User: A tyrosine sits amid the strands that form this site on an LSM domain protein from Eubacteriales, and a nanobody is modelled against it.

Target: MVNIWDFANSSIVKLRTIEGNEYKGKVVCVDDAEEDEEVTEDSITIDVKGKYIGFNQSEIEIIEEVK

Starting nanobody: QVQLQESGGGLVQAGGSLRLSCAASGNISRIKMMGWYRQAPGKERELVASIMRNGYTNYADSVKGRFTISRDNAKNTVYLQMNSLKPEDTAVYYCAALVRLGRYFSPSDENFYVYWGQGTQVTVSS

Predicted structure:
């Protein structure tokens, strides 16, 4: 199982969701679940050409660093 | 509820520098991103710079290399260091904060920002 925290210091990643959607972008942040937000799992946010997109750990099928 | 208070605006000669501050107070633990926008007379409000809680930054092309956004987590304050100022930088500068969002957001889309300061005037004379 891929742990998104392994990518917290990566520059660029490729990511495929469990629904089959694919994204490539710069890692903005990795966040833990927040007590006050009803957010129950960790997430990674990537910058796809100026659009920031967040993915929960459970939504990610594949993530890998791009050299 | 979040309150944003800008300071540091004023009049400066071209080539000069100013540092803007934005102090955040209230329920600040939910702020995910803060940014500076500006609006010149007769123009639309535009993103100048944004910074995520973890320090990830974004800049408008027109200010890259001249402006630096930074964050002091202990003071809950975001700064905009503006160097090599030009008359074209003359505008009202607004601090803005984005709290929790869904899957998608953009630092340059002002509609994602929930809280806004009142603005501070920056005037750059030639």
């Amino acid at each position: 199982m891929v742990n998104i925290w392994d990518f917290a210091n990566s520059s660029i990643v490729k990511l495929r969701t469990i629904e089959g959607n694919e994204y490539k972008g710069k890692v903005v942040c990795v966040d833990d679940a927040e007590e006050d937000e009803e957010v129950t799992e960790d997430s990674i946010t990537i910058d796809v050409k100026g659009k920031y997109i967040g993915f929960n750990q459970s939504e990610i099928e594949i993530i890998e660093e791009v050299k | 509820q979040v309150q944003l208070q800008e300071s540091g605006g004023g009049l400066v000669q071209a080539g000069g520098s100013l540092r803007l501050s934005c102090a955040a107070s209230g329920n600040i633990s939910r702020i995910k991103m803060m940014g500076w926008y500006r609006q010149a007379p007769g123009k639309e409000r535009e993103l100048v710079a944004s910074i995520m809680r973890n320090g990830y930054t974004n800049y408008a092309d027109s200010v890259k290399g001249r402006f630096t956004i930074s964050r002091d987590n202990a003071k809950n304050t975001v700064y905009l260091q503006m160097n090599s100022l030009k008359p074209e930088d003359t505008a009202v500068y607004y601090c803005a904060a984005l709290v929790r969002l869904g899957r998608y957001f953009s630092p340059s889309d002002e509609n994602f920002y929930v809280y806004w300061g009142q603005g501070t005037q920056v005037t750059v004379s030639s």

How do they meet?

Expert: Every structure and outcome here is computed from models of the complex, not measured. With each chain numbered sequentially, the target's Tyr52 is surrounded by binder Met33 in CDR1, Met52 and Tyr56 in CDR2, and Phe105 and Pro107 in CDR3.

User: What happens with Arg103Leu and Phe105Leu in the binder's CDR3?

Expert: Predicted binding is greatly reduced. In the starting design, Arg103 and Phe105 pair their backbones with target Gly54 and Tyr52, respectively. Arg103 also forms a salt bridge with target Glu59, while Phe105 rests against Tyr52. Leucines offer neither charge nor ring, which may be why the mutant cannot be placed reliably.

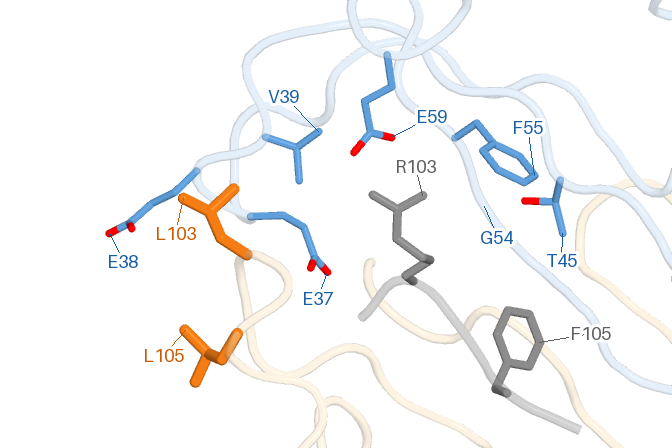
Arg103Leu and Phe105Leu are laid onto the earlier pose near target Gly54 and Glu59, with old side chains gray, new ones orange and target residues blue. Here and below, any dashes link polar atoms that lie close in one sampled model; the text follows the consensus of the predictions, so the two can differ.

User: What about Arg30Tyr, Tyr56Val and Tyr104Arg, one in each CDR?

Expert: Computed binding goes down sharply, with no dependable pose. Arg30 only grazes target Asp36, but Tyr56 covers target Val28 and Tyr52 and hydrogen-bonds to Asp47, a bond valine cannot make. Tyr104 lies against target Lys51, which could repel an arginine.

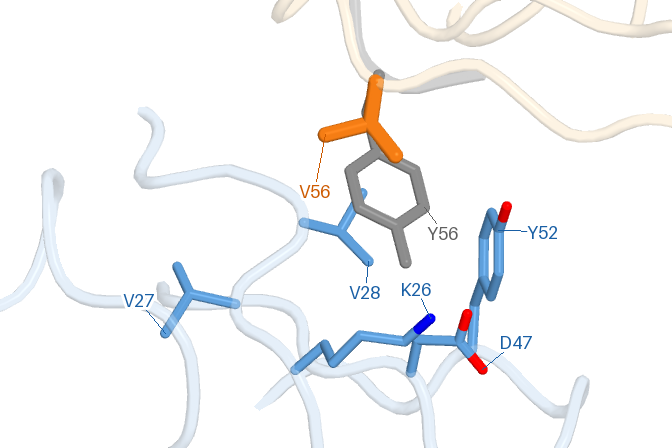
Tyr56Val is laid onto the earlier pose beside target Val28, Asp47 and Tyr52.

User: And Ser29Thr and Arg30Glu in CDR1, with Arg100Asp in CDR3?

Expert: Predicted binding is essentially unchanged. None of the new residues holds a contact, so Arg100's salt bridge to target Glu37 appears dispensable. The starting sequence remains the working design.

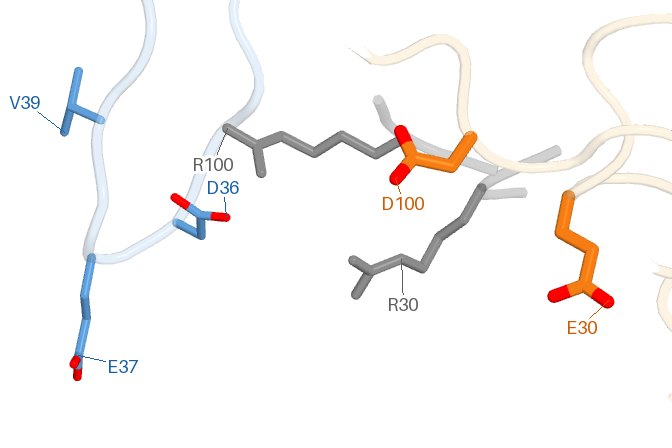
Arg100Asp and Arg30Glu appear with target Asp36 and Glu37.

User: What do Asn54Ser in CDR2 and Val114Ala in CDR3 do?

Expert: Predicted binding is improved, and both enter the working design. Serine keeps asparagine's hydrogen bond to the target's Val28 backbone and adds packing against Cys29, while binder Arg103 gains a hydrogen bond to the target's Gly54 backbone. Position 114 makes no lasting contact, so a snugger fit of serine is the likelier cause, though it is not isolated.

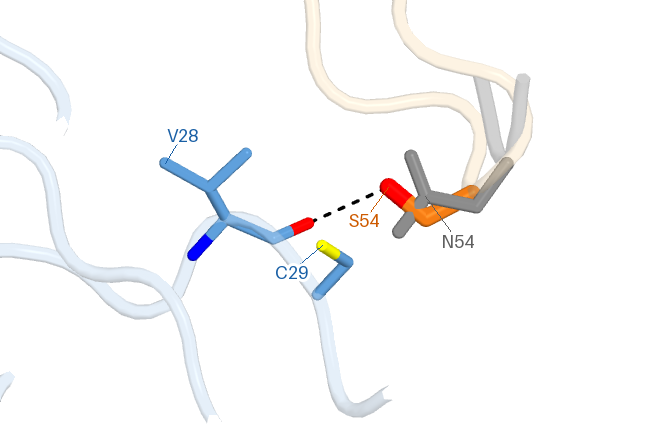
Asn54Ser is shown beside target Val28 and Cys29.

User: How about Ser54Phe, with Leu101Phe and Ser106Arg in CDR3?

Expert: This mutant is expected to be a much weaker binder. Phe54 still touches target Cys29 but loses the bond to Val28, and position 101 loses a faint contact with target Asp31. Arg106 trades serine's hydrogen bond to the target's Gly50 backbone for a probably repulsive place beside Lys51.

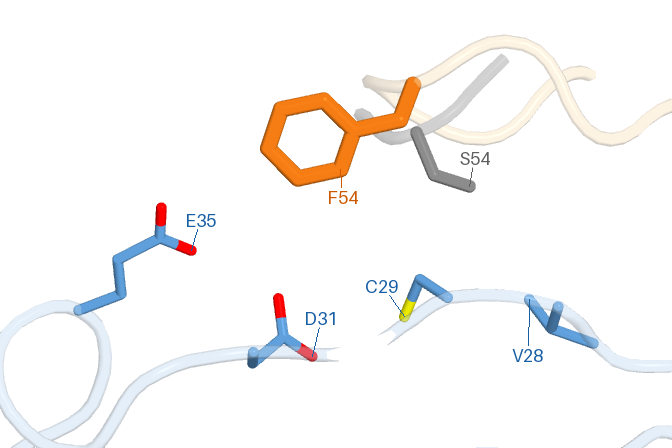
Ser54Phe appears with target Val28, Cys29 and Asp31.

User: And Ser54Thr, Arg103Leu and Phe105Tyr?

Expert: Computed binding goes down. Thr54 and Tyr105 preserve their predecessors' contacts. Leu103 keeps the backbone pairing with target Gly54 and leans on Val39, but loses the additional Gly54 bond and the Glu59 salt bridge, making it the main suspect.

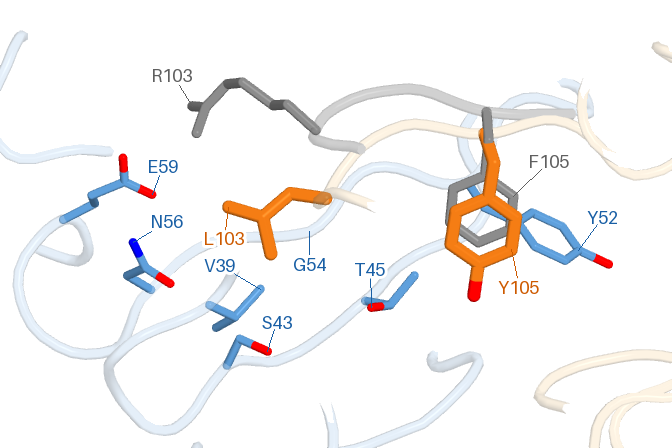
Arg103Leu and Phe105Tyr are shown with target Val39, Tyr52, Gly54 and Glu59.

User: What follows from Arg30Ser and Met34Thr in CDR1?

Expert: Predicted binding stays about level, and neither is kept. Ser30 gives up only glancing contacts with target Asp36 and Glu37, and position 34 has no stable contact before or after.

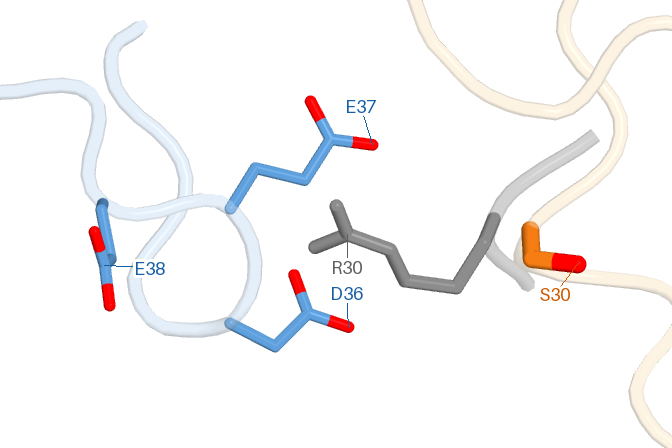
Arg30Ser appears near target Asp36, Glu37 and Glu38.

User: What about Met33Leu in CDR1, with Leu98Ala and Tyr104Glu in CDR3?

Expert: Computed binding goes up, and the working design takes all three. Glu104 retains tyrosine's packing against target Ile53 and adds packing and a salt bridge with Lys51. That charge pairing plausibly outweighs losing Met33's light touch on target Tyr52 and binder Ser106's bond to target Gly50. Neither Leu33 nor Ala98 steadily contacts the target, though either could contribute indirectly.

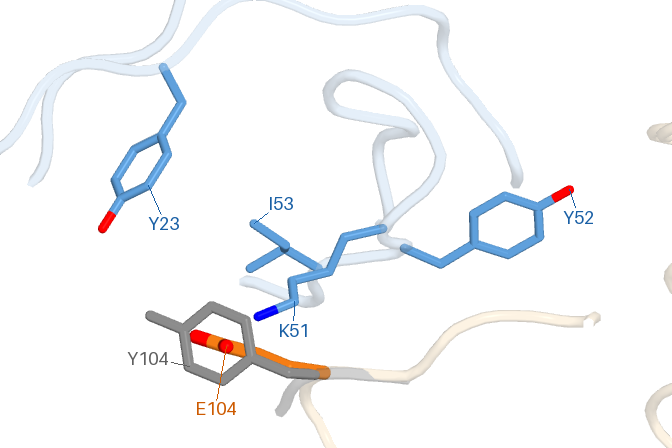
Tyr104Glu is shown with target Lys51, Tyr52 and Ile53.

User: How does Arg30Ser fare alongside Tyr56Phe?

Expert: Predicted binding is reduced. Phe56 keeps tyrosine's packing across target Lys26, Val27, Val28, Asp47 and Tyr52, but lacks the hydroxyl that bonds to Asp47. Arg30 forms a salt bridge with target Asp36 in the current working design, and serine removes it, so either loss could matter.

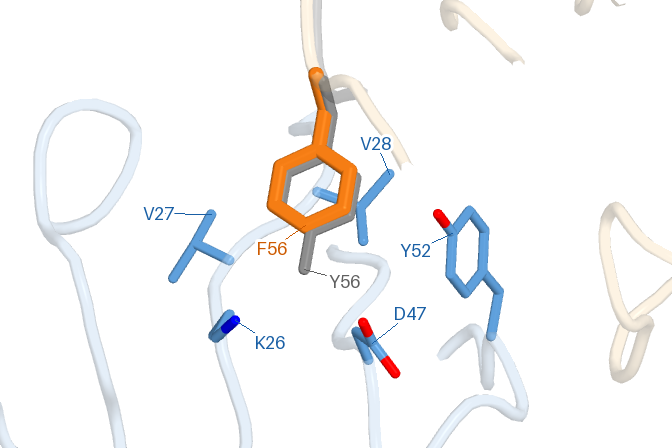
Tyr56Phe appears among target Lys26, Val27, Val28, Asp47 and Tyr52.

User: And Ser54Glu with Ser106Asp?

Expert: A weaker binder is expected. Glu54 loses the hydrogen bond to target Val28 and brings its negative charge near Asp31, probably an unfavorable exchange. Asp106 merely brushes target Gly50 and Lys51, much as serine brushes Gly50.

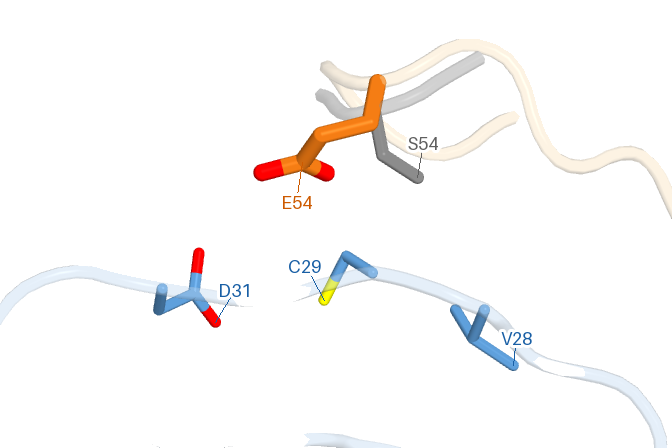
Ser54Glu is shown near target Val28, Cys29 and Asp31.

User: What do Arg30Lys, Tyr56Met and Arg103His give?

Expert: Computed binding drops steeply, and the mutant has no trustworthy pose. Lysine preserves the charge that pairs with target Asp36. Methionine, however, lacks Tyr56's ring and hydroxyl, and a mostly neutral histidine is probably a poor partner for target Glu59.

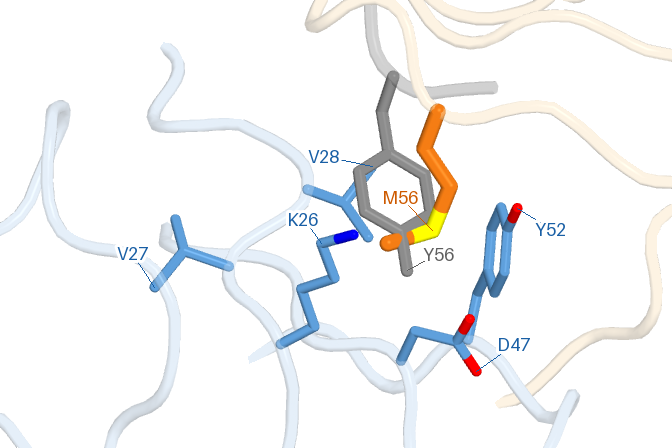
Tyr56Met appears with target Val28, Asp47 and Tyr52.

User: What about Lys32Arg in CDR1, with Tyr56Leu and Pro107Glu?

Expert: Predicted binding is strongly reduced. In the working design, Lys32 pairs with target Glu34, while Tyr56 and Pro107 both press against target Tyr52. Leucine and glutamate may disrupt that packing, but the mutant's placement is too uncertain to tell.

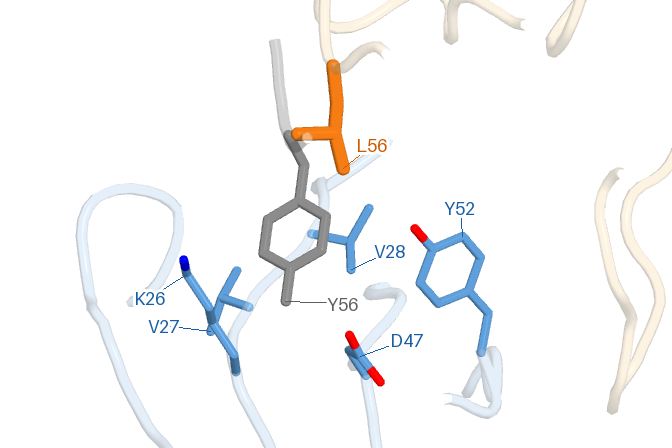
Tyr56Leu is shown beside target Val28, Asp47 and Tyr52.

User: And Tyr56Arg with Ser106Arg?

Expert: The expected result is a far weaker binder, with no settled pose. Arginine could in principle pair with target Asp47, but may not reproduce Tyr56's broad ring packing. Arg106 puts a long, positive side chain where serine just skims target Gly50, next to Lys51.

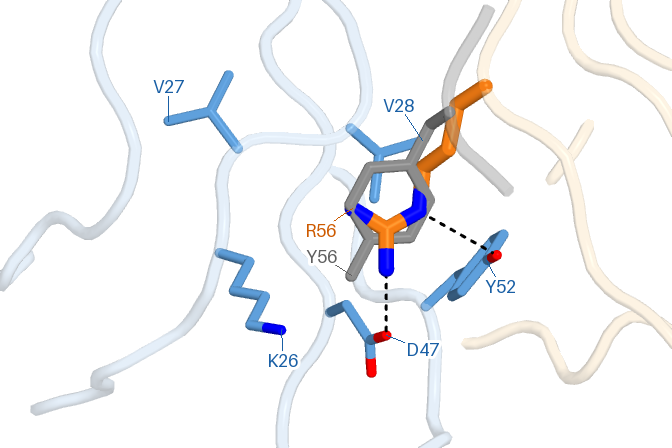
Tyr56Arg appears with target Lys26, Asp47 and Tyr52.

User: How do Ser54Gly and Phe105Asp fare?

Expert: Computed binding goes down a long way. Glycine loses serine's contacts with target Val28 and Cys29. Asp105 keeps the backbone pairing with target Tyr52 but no longer packs against it, suggesting that the side chain matters too.

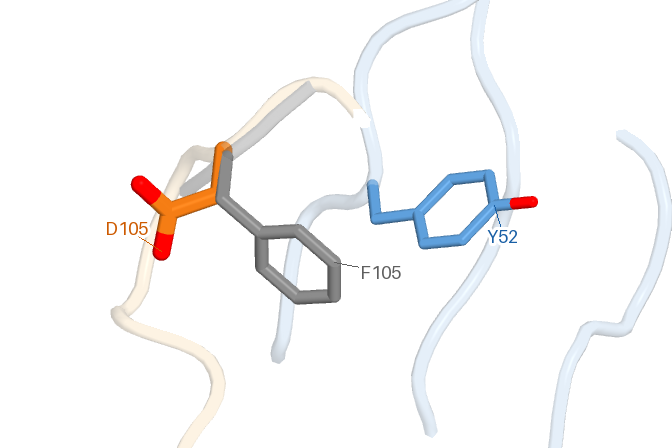
Phe105Asp is shown beside target Tyr52.

User: What about Met52Phe, Ser54Arg and Tyr56Phe, all in CDR2?

Expert: Predicted binding is much reduced, and no reliable pose emerges. Binder Met52 fits against target Val28 and Tyr52, where a rigid ring might crowd. The other substitutions remove the hydroxyls that bond to target Val28 and Asp47, so the cause may be shared.

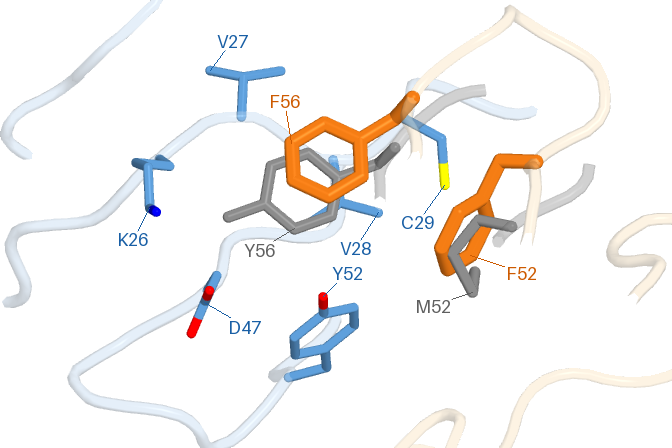
Tyr56Phe and Met52Phe appear with target Val28, Asp47 and Tyr52.

User: And Ser50Leu with Tyr56Glu, in the same loop?

Expert: Computed binding falls heavily, leaving the pose uncertain. Glutamate would replace Tyr56's hydrogen bond to target Asp47 with a like charge, and leucine adds bulk where Ser50 only just reaches target Tyr52.

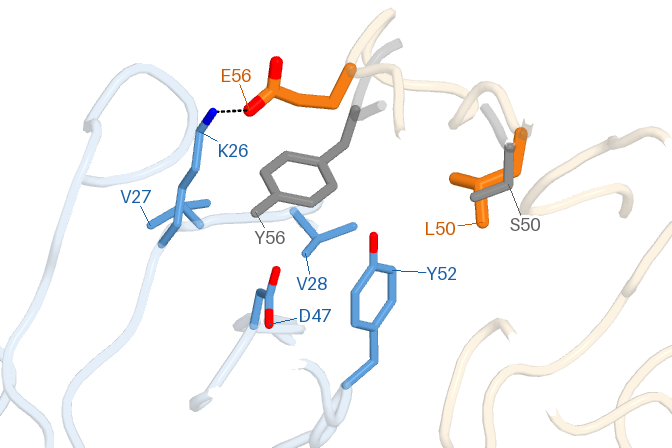
Tyr56Glu and Ser50Leu are shown with target Val28, Asp47 and Tyr52.

User: What do Asn58Gly in CDR2 and Phe112Val in CDR3 do?

Expert: This mutant is expected to be a stronger binder and becomes the working design. Gly58 loses a faint contact with target Tyr52, and position 112 has no steady contact either way. Binder Ser106 regains its bond to the target's Gly50 backbone, but the substituted residues' own contacts do not explain the gain.

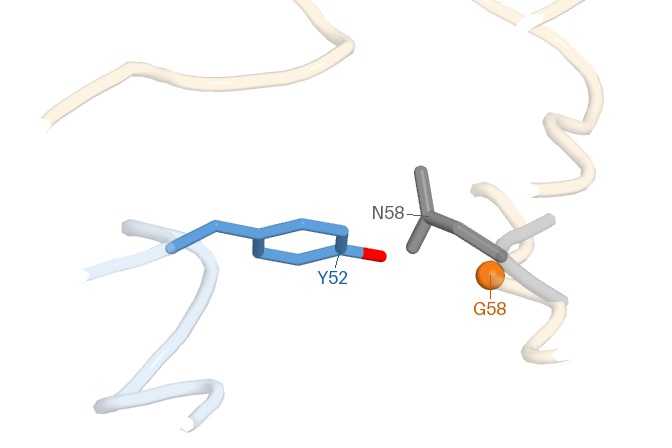
Asn58Gly appears beside target Tyr52.

User: Which design comes out best overall?

Expert: The one carrying Met33Leu, Asn54Ser, Asn58Gly, Leu98Ala, Tyr104Glu, Phe112Val and Val114Ala. Its predicted binding is greatly improved over the start, and its interface is modelled with confidence.

Final nanobody: QVQLQESGGGLVQAGGSLRLSCAASGNISRIKLMGWYRQAPGKERELVASIMRSGYTGYADSVKGRFTISRDNAKNTVYLQMNSLKPEDTAVYYCAAAVRLGREFSPSDENVYAYWGQGTQVTVSS

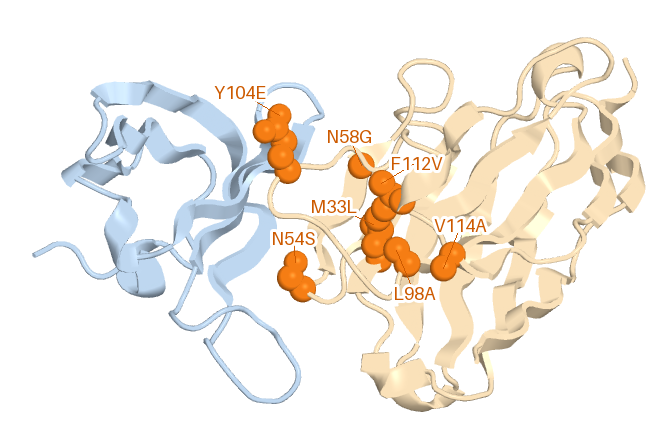
The whole final complex shows the target in pale blue and the binder in pale orange, with side chains that differ from the start as orange spheres.

User: What does this target want from a binder?

Expert: The predictions favor enclosing the target's Tyr52 with the binder's Met52, Tyr56, Pro107 and an aromatic residue at 105. Tyr56 supplies both a broad ring and a hydroxyl for target Asp47. Every mutant replacing it has lower computed binding, although each also carries other substitutions. Binder position 54 suits a small hydrogen-bond donor, such as serine, facing the target's Val28 backbone.

In CDR3, they favor backbone pairing with the target strand, supported by matched charges: Arg103 for target Glu59 and Glu104 for target Lys51. A small, polar Ser106 reaches the target's Gly50 backbone. Salt bridges to the acidic stretch around target Glu37 seem more interchangeable, with binder Lys32 supplying that link in the final design.

The predictions argue against bulk, charge or glycine at binder position 54, arginine near target Lys51, and giving up Tyr56, Arg103 or the ring at 105.